Side-chain replacements in an antibody Fv designed against a Thermaceae protein

The starting design was an antibody Fv modelled against an anaphase-promoting complex subunit 2 C-terminal domain-containing protein from Thermaceae, lying across the first and last helices of the target sequence. All structures and binding outcomes described here were computed, not measured.

Target, possibly one domain of the protein: MDREAWVMRAVEALRFATFKDIQRYLDEEGEPFSKKELEDTLKALVAKGLLEEKEGTYRLARKKGSAEALKKLFGD

Starting design: VH: QVQLQESGPGLVKPSQTLSLTCSFSGFSLSTSGESVGWIRQPSGKGLEWLAHIYSDGVKFYNPSLKSRLTISKDTSKNQVSLKITSVTAADTAVYFCAHGRGYFPVLLYWGQGTLVTVSS VL: DIQMTQSTSSLSASVGDRVTITCRASQSIGAYLNWYQQKPGKAVKLLIYYTEILRSGVPSRFSGSGSGTDYTLTISSLQQEDFATYFCQQAGITTSTFGQGTKLEIK

A model of the two together, with the target as the first chain:
């Protein structure tokens, strides 16, 4: 499971998660990320429309993400 | 072009181990984001997810069956295996493997399924 | 553990009807709900992924919608070939759960 998949797993499990919450989850799973790695991964997932961020809290995107981004993910 | 085919014993006696193989083509488990899942369907009933394996070897199991399930892959052979220990009549079903993609896996292509009957 | 409920196990309709099949999650889920079609003797077919995205090659009479706990599959004008059983799936990273299925009978 790559970095993006691990972060998506953490946010799914936590439902609403701060950076520190996600970091602690990954540490406990034996998959520690550096601060830079986690920042970059969260930024990429938000940019793809897979996560939403509000005031330092992350959640799975619940509104329509970009259909084009999701279609590219599946090769549609 | 993606194809998956399940193979299994057809008939298994109670208490034995059921072994299933998924052989596939048109994708590779060496590619990030690719995965394979196993699903079963007892006659006249719904679909039950059993297990999932990702290209990096991470595995997840249906919690109600976890103690009896083992999923594994052979990336070079384009195969995924599922073992179910201590089978009973409740394990009689059609068994499917499916090509998954994404972090929340979409099951893009399914095999035709293979019937396994547990009978003494 | 998330349970997916399709409250209608069997539904009868005529060719040309608008049909709606519902799926309810035991708790709020993300947009990661997929719809599949199963016909006897054929491989299970993905229709809609992530709530509303129609898979390439699936007829446009199929659509999906929903949020939170409530999701629907709609067939805008039922065709003879749409006789099948329809399943929703909550696609989690660690676990996955299917609804019990809705068998759509024509006539």
């Amino acid at each position: 499971m790559d970095r993006e998949a691990w972060v998506m797993r953490a946010v799914e499990a936590l439902r609403f998660a701060t950076f520190k919450d996600i970091q602690r989850y990954l540490d406990e799973e034996g998959e520690p990320f550096s601060k830079k790695e986690l920042e970059d991964t969260l930024k990429a997932l938000v940019a793809k429309g897979l996560l939403e961020e509000k005031e330092g809290t992350y959640r799975l995107a619940r509104k329509k993400g970009s259909a084009e981004a999701l279609k590219k993910l599946f090769g549609d | 072009q993606v194809q998956l085919q399940e193979s299994g014993p057809g008939l298994v006696k109670p208490s034995q181990t059921l072994s299933l193989t998924c052989s596939f083509s048109g994708f590779s488990l060496s590619t990030s984001g690719e995965s394979v899942g196993w699903i079963r369907q007892p006659s006249g009933k719904g679909l039950e997810w059993l297990a999932h394996i990702y290209s990096d070897g991470v595995k997840f199991y249906n919690p109600s069956l976890k103690s009896r399930l083992t999923i594994s892959k052979d990336t070079s052979k384009n195969q995924v295996s599922l073992k179910i220990t201590s089978v009973t009549a409740a394990d009689t079903a059609v068994y499917f493997c499916a090509h998954g993609r994404g972090y929340f896996p979409v099951l893009l292509y399914w095999g035709q399924g293979t019937l396994v009957t547990v009978s003494s | 553990d998330i349970q997916m409920t399709q409250s209608t196990s069997s539904l009868s309709a005529s060719v040309g009807d608008r049909v709606t099949i519902t799926c309810r999650a035991s708790q709020s889920i993300g947009a990661y709900l997929n719809w599949y079609q199963q016909k006897p003797g054929k491989a299970v077919k993905l229709l809609i992924y992530y709530t509303e995205i129609l898979r390439s090659g699936v007829p446009s009479r199929f659509s999906g919608s929903g949020s939170g706990t409530d999701y629907t599959l709609t067939i805008s004008s039922l065709q003879q070939e749409d006789f099948a059983t329809y399943f929703c799936q909550q696609a989690g990273i660690t676990t996955s759960t299917f609804g019990q299925g809705t068998k759509l009978e024509i006539k």

Numbering is sequential along each chain. Binder residues carry the prefix VH or VL, and unprefixed residues belong to the target. On the first helix, VH Y103 hydrogen-bonded to E4 and rested against A5 and M8, while VL I93 lay against M8, R9 and E12. At the other end of the sequence, F74 was surrounded by VH R101, VH V106, VL Y49 and VL Y50, and VL Y49 also hydrogen-bonded to the terminal D76. This design served as the first lead, and each mutant was built on and compared with the current lead.

The first mutant, VH R101K with VH P105Q, was expected to be a much stronger binder. The arginine had hydrogen-bonded to the F74 backbone, whereas the lysine lay against both L73 and F74, and VH L108 joined the packing around F74. VH position 105 had no consistent contact before or after, although removing a proline may have let the loop settle differently. The two effects could not be separated, and both replacements were carried forward.

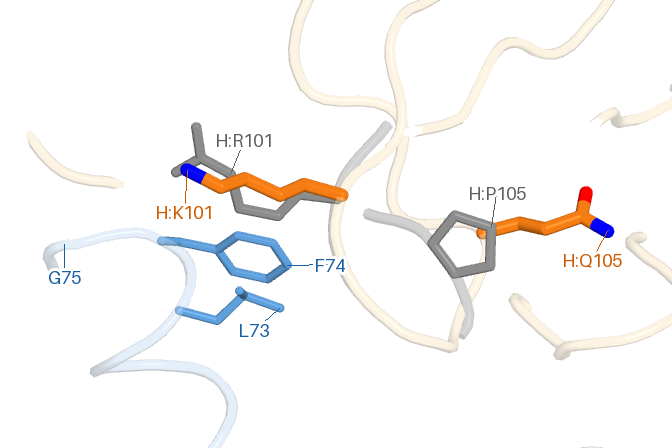
VH R101K and VH P105Q near L73, F74 and G75, with old side chains in gray, new ones in orange and target residues in blue. In every panel, a dashed line is a polar contact in that particular model; the discussion ignores those that don't recur across predictions.

Combining VH F60Y, VL Q27R, VL Y49I and VL I93V gave a much weaker predicted binder. In the current lead, VH F60 touched R9, VL I93 covered M8, R9 and E12, and VL Y49 met L70, F74 and D76. The mutant could not be placed reliably, so its contacts were unknown, though isoleucine could not have supplied the tyrosine's hydrogen bond.

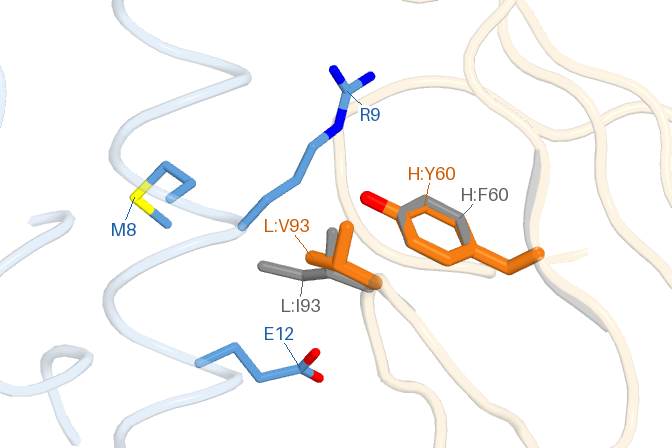
VL I93V and VH F60Y overlaid on the lead's pose, with M8, R9 and E12.

A mutant carrying VH Y54E, VH D56G, VL R55H and VL T94V was expected to bind more weakly. It lost the salt bridge from VH D56 to R9 and the hydrogen bonds from VL T94 to E12, and the new glutamate sat near the like-charged D2. These costs apparently outweighed the valine's packing on R9 and a hydrogen bond from VL H55 to D76.

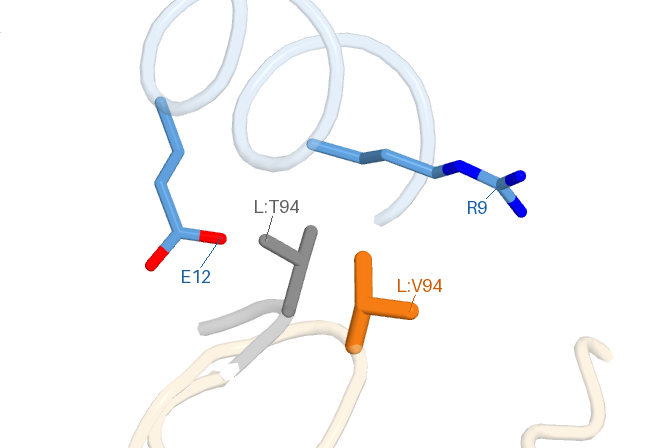
VL T94V beside R9 and E12.

With VH V58R and VL Y32F, predicted binding was much weaker. The valine had touched W6 and R9, but the arginine paired with E31 in a shifted pose that lacked the salt bridge from VH D56 to R9. Phenylalanine, having no hydroxyl, gave up the tyrosine's hydrogen bonds to S66 and the A61 backbone and lay against M8, E12 and L60. Either replacement could have caused the shift.

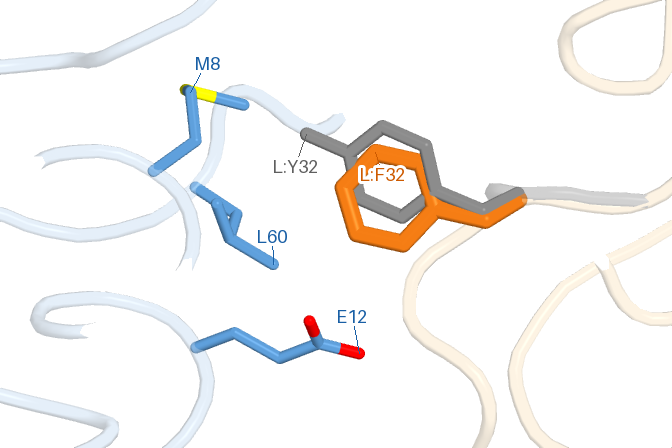
VL Y32F with M8, E12 and L60, the earlier binder overlaid on the new pose.

VL Y49E alone was expected to make a much weaker binder. The framework tyrosine had rested on L70 and F74 while hydrogen-bonding to D76, and no dependable pose emerged for the glutamate. A carboxylate would probably be repelled by D76 and be a poor neighbour for the two hydrophobic residues.

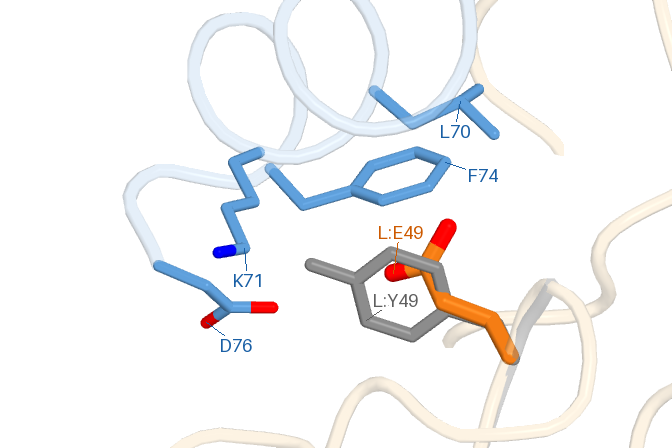
VL Y49E overlaid on the lead's pose, with L70, K71, F74 and D76.

Together, VH Y54F, VH G102T, VL Y32W and VL Y49S weakened predicted binding greatly. The two VH positions had only grazed the target, whereas both VL tyrosines had provided packing and hydrogen bonds. Their loss was a plausible cause, but the modelled complex was too uncertain to confirm it.

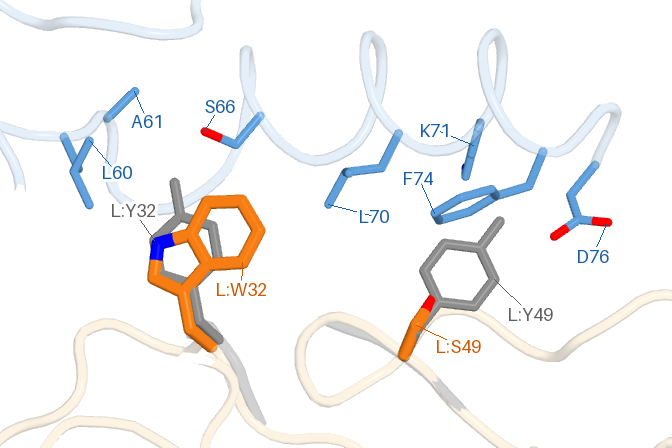
VL Y32W and VL Y49S on the lead's pose, near L60, A61, S66, F74 and D76.

The VL Y49R mutant was expected to bind about as well as the current lead. Arginine kept the contact with F74, lost that with L70 and exchanged the hydrogen bond to D76 for a salt bridge, while VH F104 picked up L70. The contrast with glutamate suggested that the ring was dispensable if the side chain could both lie on F74 and complement D76. The tyrosine was retained.

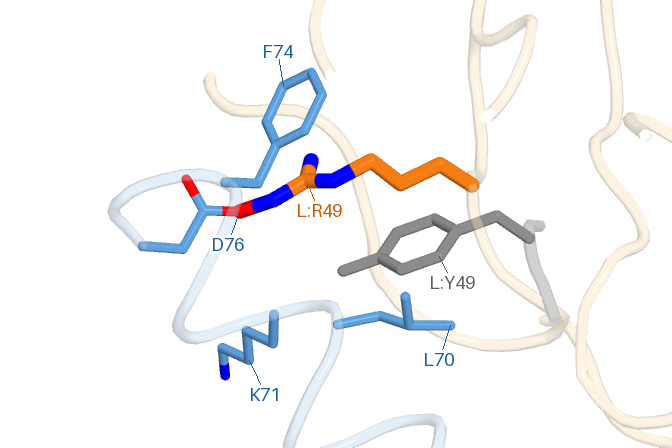
VL Y49R beside L70, K71, F74 and D76.

Pairing VH Y103R with VL Y49V produced a much weaker predicted binder. VH Y103 had hydrogen-bonded to E4 and nestled against A5, M8 and L50, so the mutant lost a well-connected tyrosine from each end of the interface. It had no trustworthy pose, and the share due to each loss was unresolved.

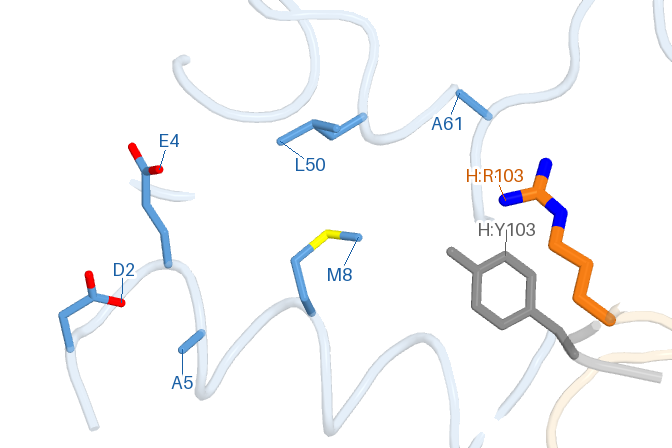
VH Y103R with D2, E4, A5, M8, L50 and A61.

The single replacement VH V58A was expected to give a stronger binder. Valine had touched W6 and R9; alanine touched only W6, while VH Y54 and VL T94 now packed against R9. The smaller side chain may have left R9 room to settle among these neighbours. This mutant became the current lead.

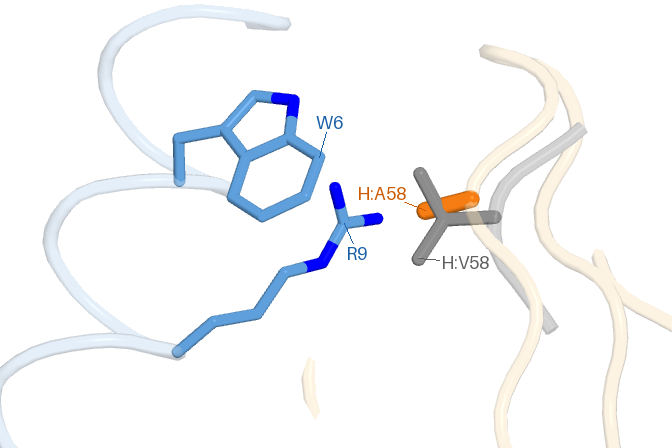
VH V58A beside W6 and R9.

Predicted binding was stronger with VH V106I, VL Y50A, VL E52D and VL S56H. VL Y50 had bonded to the backbone of R62 and K63 and leaned on K63, S66, A67 and L70. The alanine instead made a backbone hydrogen bond to K64, and VL D52 formed a salt bridge with K64 where the glutamate had lacked a steady partner. VH I106 stayed on F74, and VL H56 added packing to an existing backbone bond with D76. Removing the bulky ring may have let the target's basic loop sit more favorably, but no replacement was tested alone. All four entered the current lead.

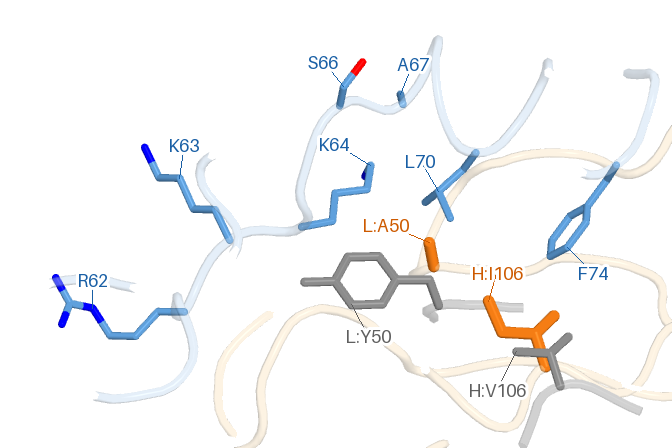
VL Y50A and VH V106I with R62, K63, K64, S66, A67, L70 and F74.

The mutant bearing VH Y103L and VL G92K was expected to be a far weaker binder. Leucine could not reproduce the tyrosine's hydrogen bond to E4 and offered less surface to M1, A5, M8 and L50, while lysine added bulk where glycine had just brushed E12. Without a credible pose, either remained a possible cause.

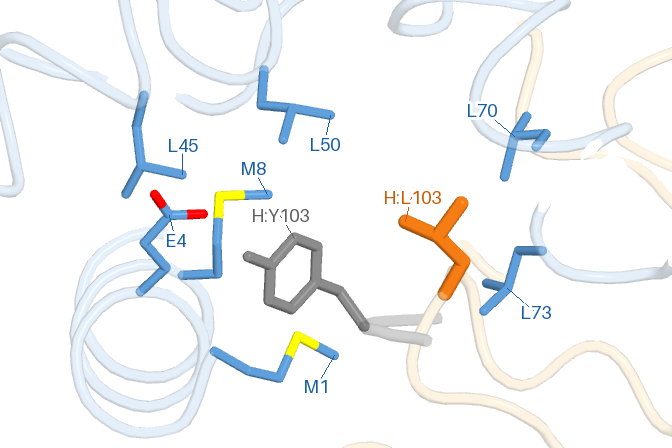
VH Y103L overlaid on the lead's pose, near M1, E4, M8 and L50.

Introducing VH F60Y, VH K101I, VL Y49F and VL I93R made predicted binding much weaker. The mutant's placement was uncertain, but its side chains could no longer make the hydrogen bonds from VH K101 to the L73 backbone or from VL Y49 to D76. It also put a positive charge where VL I93 had lain against M8, R9 and L60.

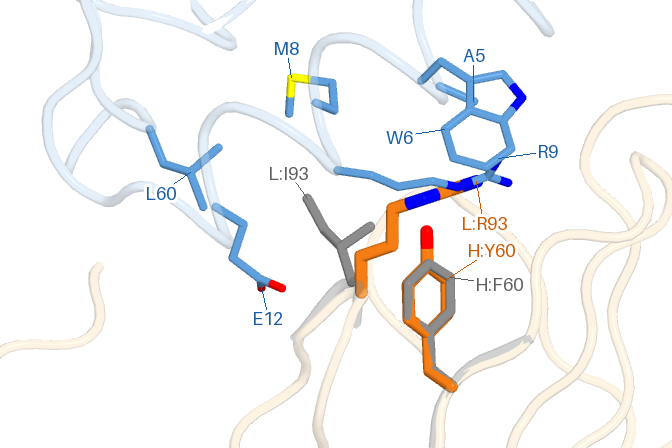
VL I93R and VH F60Y on the lead's pose, near M8, R9, E12 and L60.

On its own, VL I93Y was expected to yield a much weaker binder. Isoleucine had fitted among M8, R9, E12 and L60, with its backbone bonded to E12. Tyrosine lay against R15 instead, and VH D56 and VH A58 lost their hold on W6. The site seemed to suit a compact aliphatic group and to lack room for a large ring.

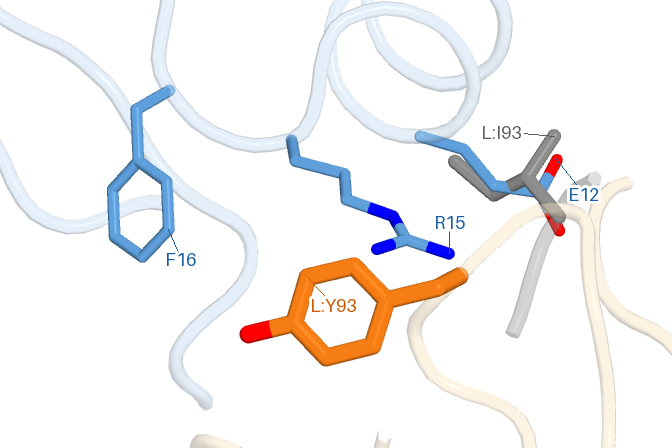
VL I93Y with E12, R15 and F16, the earlier binder overlaid on the new pose.

For VH G102L with VH I106M, the prediction was much weaker binding. Leucine reached L50 and L73 where glycine had scarcely met the target, and methionine added L70 to the contact with F74. Elsewhere, however, VH D56 lost its hydrogen bond to W6, and VH A58 parted from W6 and R9. Extra bulk in this loop may have pushed the first helix away from those residues.

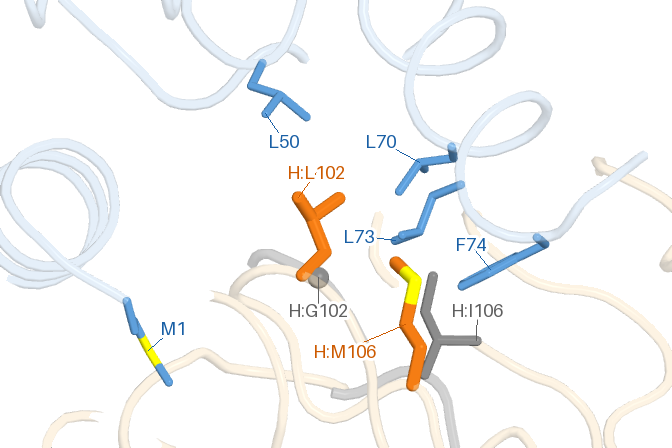
VH G102L and VH I106M with M1, L50, L70, L73 and F74.

The VL T94W mutant was expected to bind much more weakly. Threonine had touched R9 and hydrogen-bonded to E12 through both backbone and side chain. Tryptophan kept the backbone bond, added one to the R9 backbone and spread onto A13 and Y25, but the side-chain bond to E12 disappeared and VL I93 left L60. The hydroxyl may have mattered more than the added surface, although the contacts did not fully explain so large an effect.

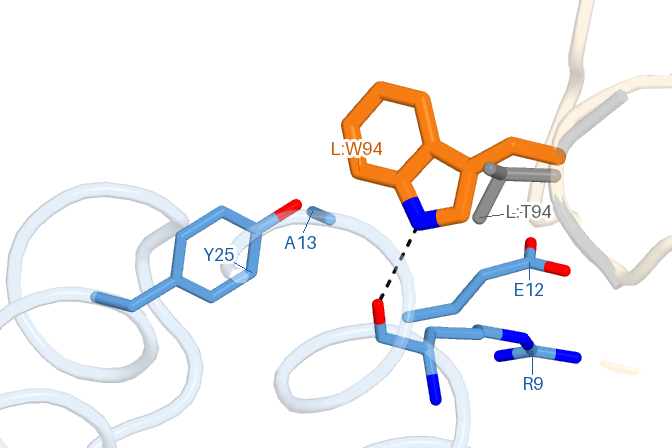
VL T94W beside R9, E12, A13 and Y25.

VH L108F together with VL L54P gave a weaker predicted binder. VH L108 had rested on F74, whereas the phenylalanine met D76, and VH K101 exchanged its contacts with L73 and F74 for a bond to the G75 backbone. New packing on F74 by VH F104 and VL Y32 apparently did not compensate. VL position 54 stayed peripheral, though proline could have altered its loop.

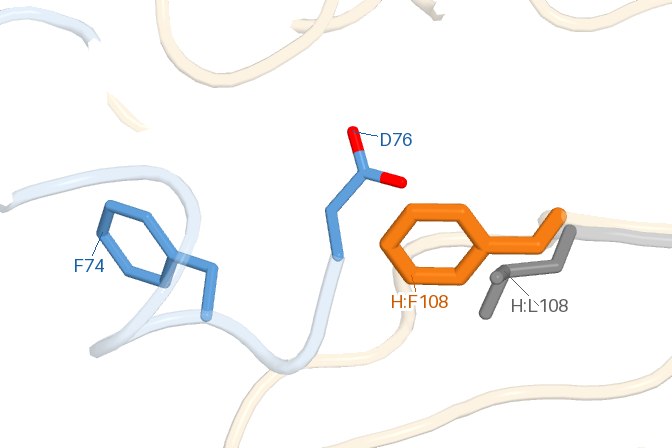
VH L108F beside F74 and D76.

A mutant with VH G33Y, VH G102L, VH Y103K and VL I53Y was expected to be a far weaker binder. It enlarged two glycines near M1, removed the tyrosine bonded to E4 and replaced an isoleucine that had fitted against K64, A67, L70 and K71. Crowding and lost packing were both plausible, but no reliable pose was available to distinguish them.

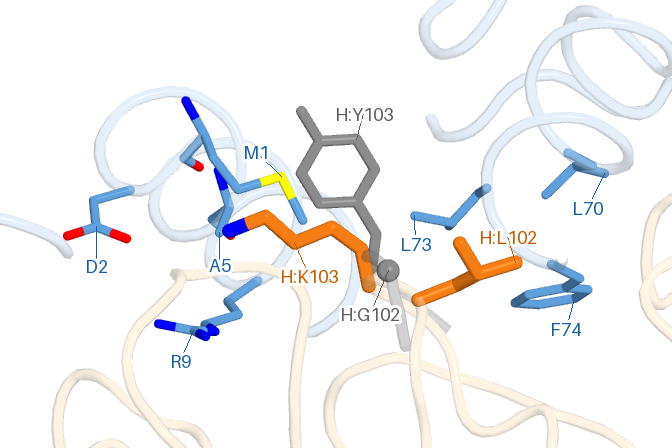
VH Y103K and VH G102L on the lead's pose, near M1, D2, A5, R9, L73 and F74.

The best design overall carried VH V58A, VH R101K, VH P105Q, VH V106I, VL Y50A, VL E52D and VL S56H. Its interface was modelled with confidence, and it was expected to be a much stronger binder than the starting design.

Final design: VH: QVQLQESGPGLVKPSQTLSLTCSFSGFSLSTSGESVGWIRQPSGKGLEWLAHIYSDGAKFYNPSLKSRLTISKDTSKNQVSLKITSVTAADTAVYFCAHGKGYFQILLYWGQGTLVTVSS VL: DIQMTQSTSSLSASVGDRVTITCRASQSIGAYLNWYQQKPGKAVKLLIYATDILRHGVPSRFSGSGSGTDYTLTISSLQQEDFATYFCQQAGITTSTFGQGTKLEIK

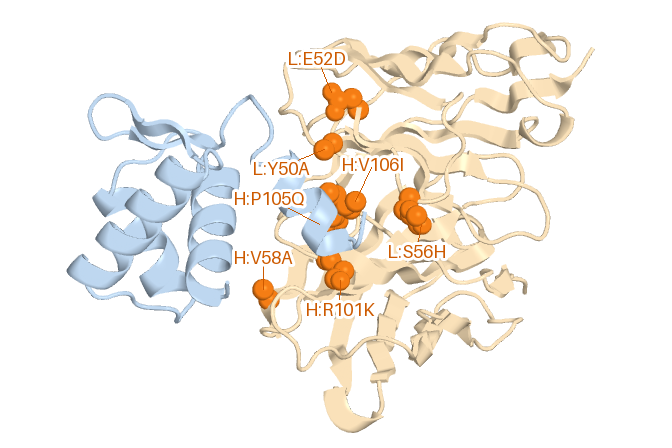
The final complex, with the target in pale blue, the binder in pale orange and side chains that differ from the start as orange spheres.

Overall, the predictions favored a binder that held both terminal helices and the target's basic loop. On the first helix, they favored a compact hydrophobic residue at VL 93, a small hydroxyl-bearing residue at VL 94 for E12, and a small residue at VH 58 beside W6 and R9, each supported by a single replacement. Tyrosine at VH 103 for E4 and M8, and aspartate at VH 56 for W6 and R9, also appeared valuable, though both were changed only in combinations.

At the C-terminal end, the predictions favored tyrosine or arginine at VL 49, able to lie on F74 while bonding to D76. The best design also set VH K101, VH I106 and VH L108 around F74, and met K64 with the small VL A50 and the acidic VL D52. The clearest things to avoid were an acid at VL 49 and large aromatic rings at VL 93 or VL 94; every mutant that enlarged VH G102 also fared poorly, although none isolated that change. Added bulk that displaced existing contacts tended to weaken predicted binding, even when the new side chain touched more of the target.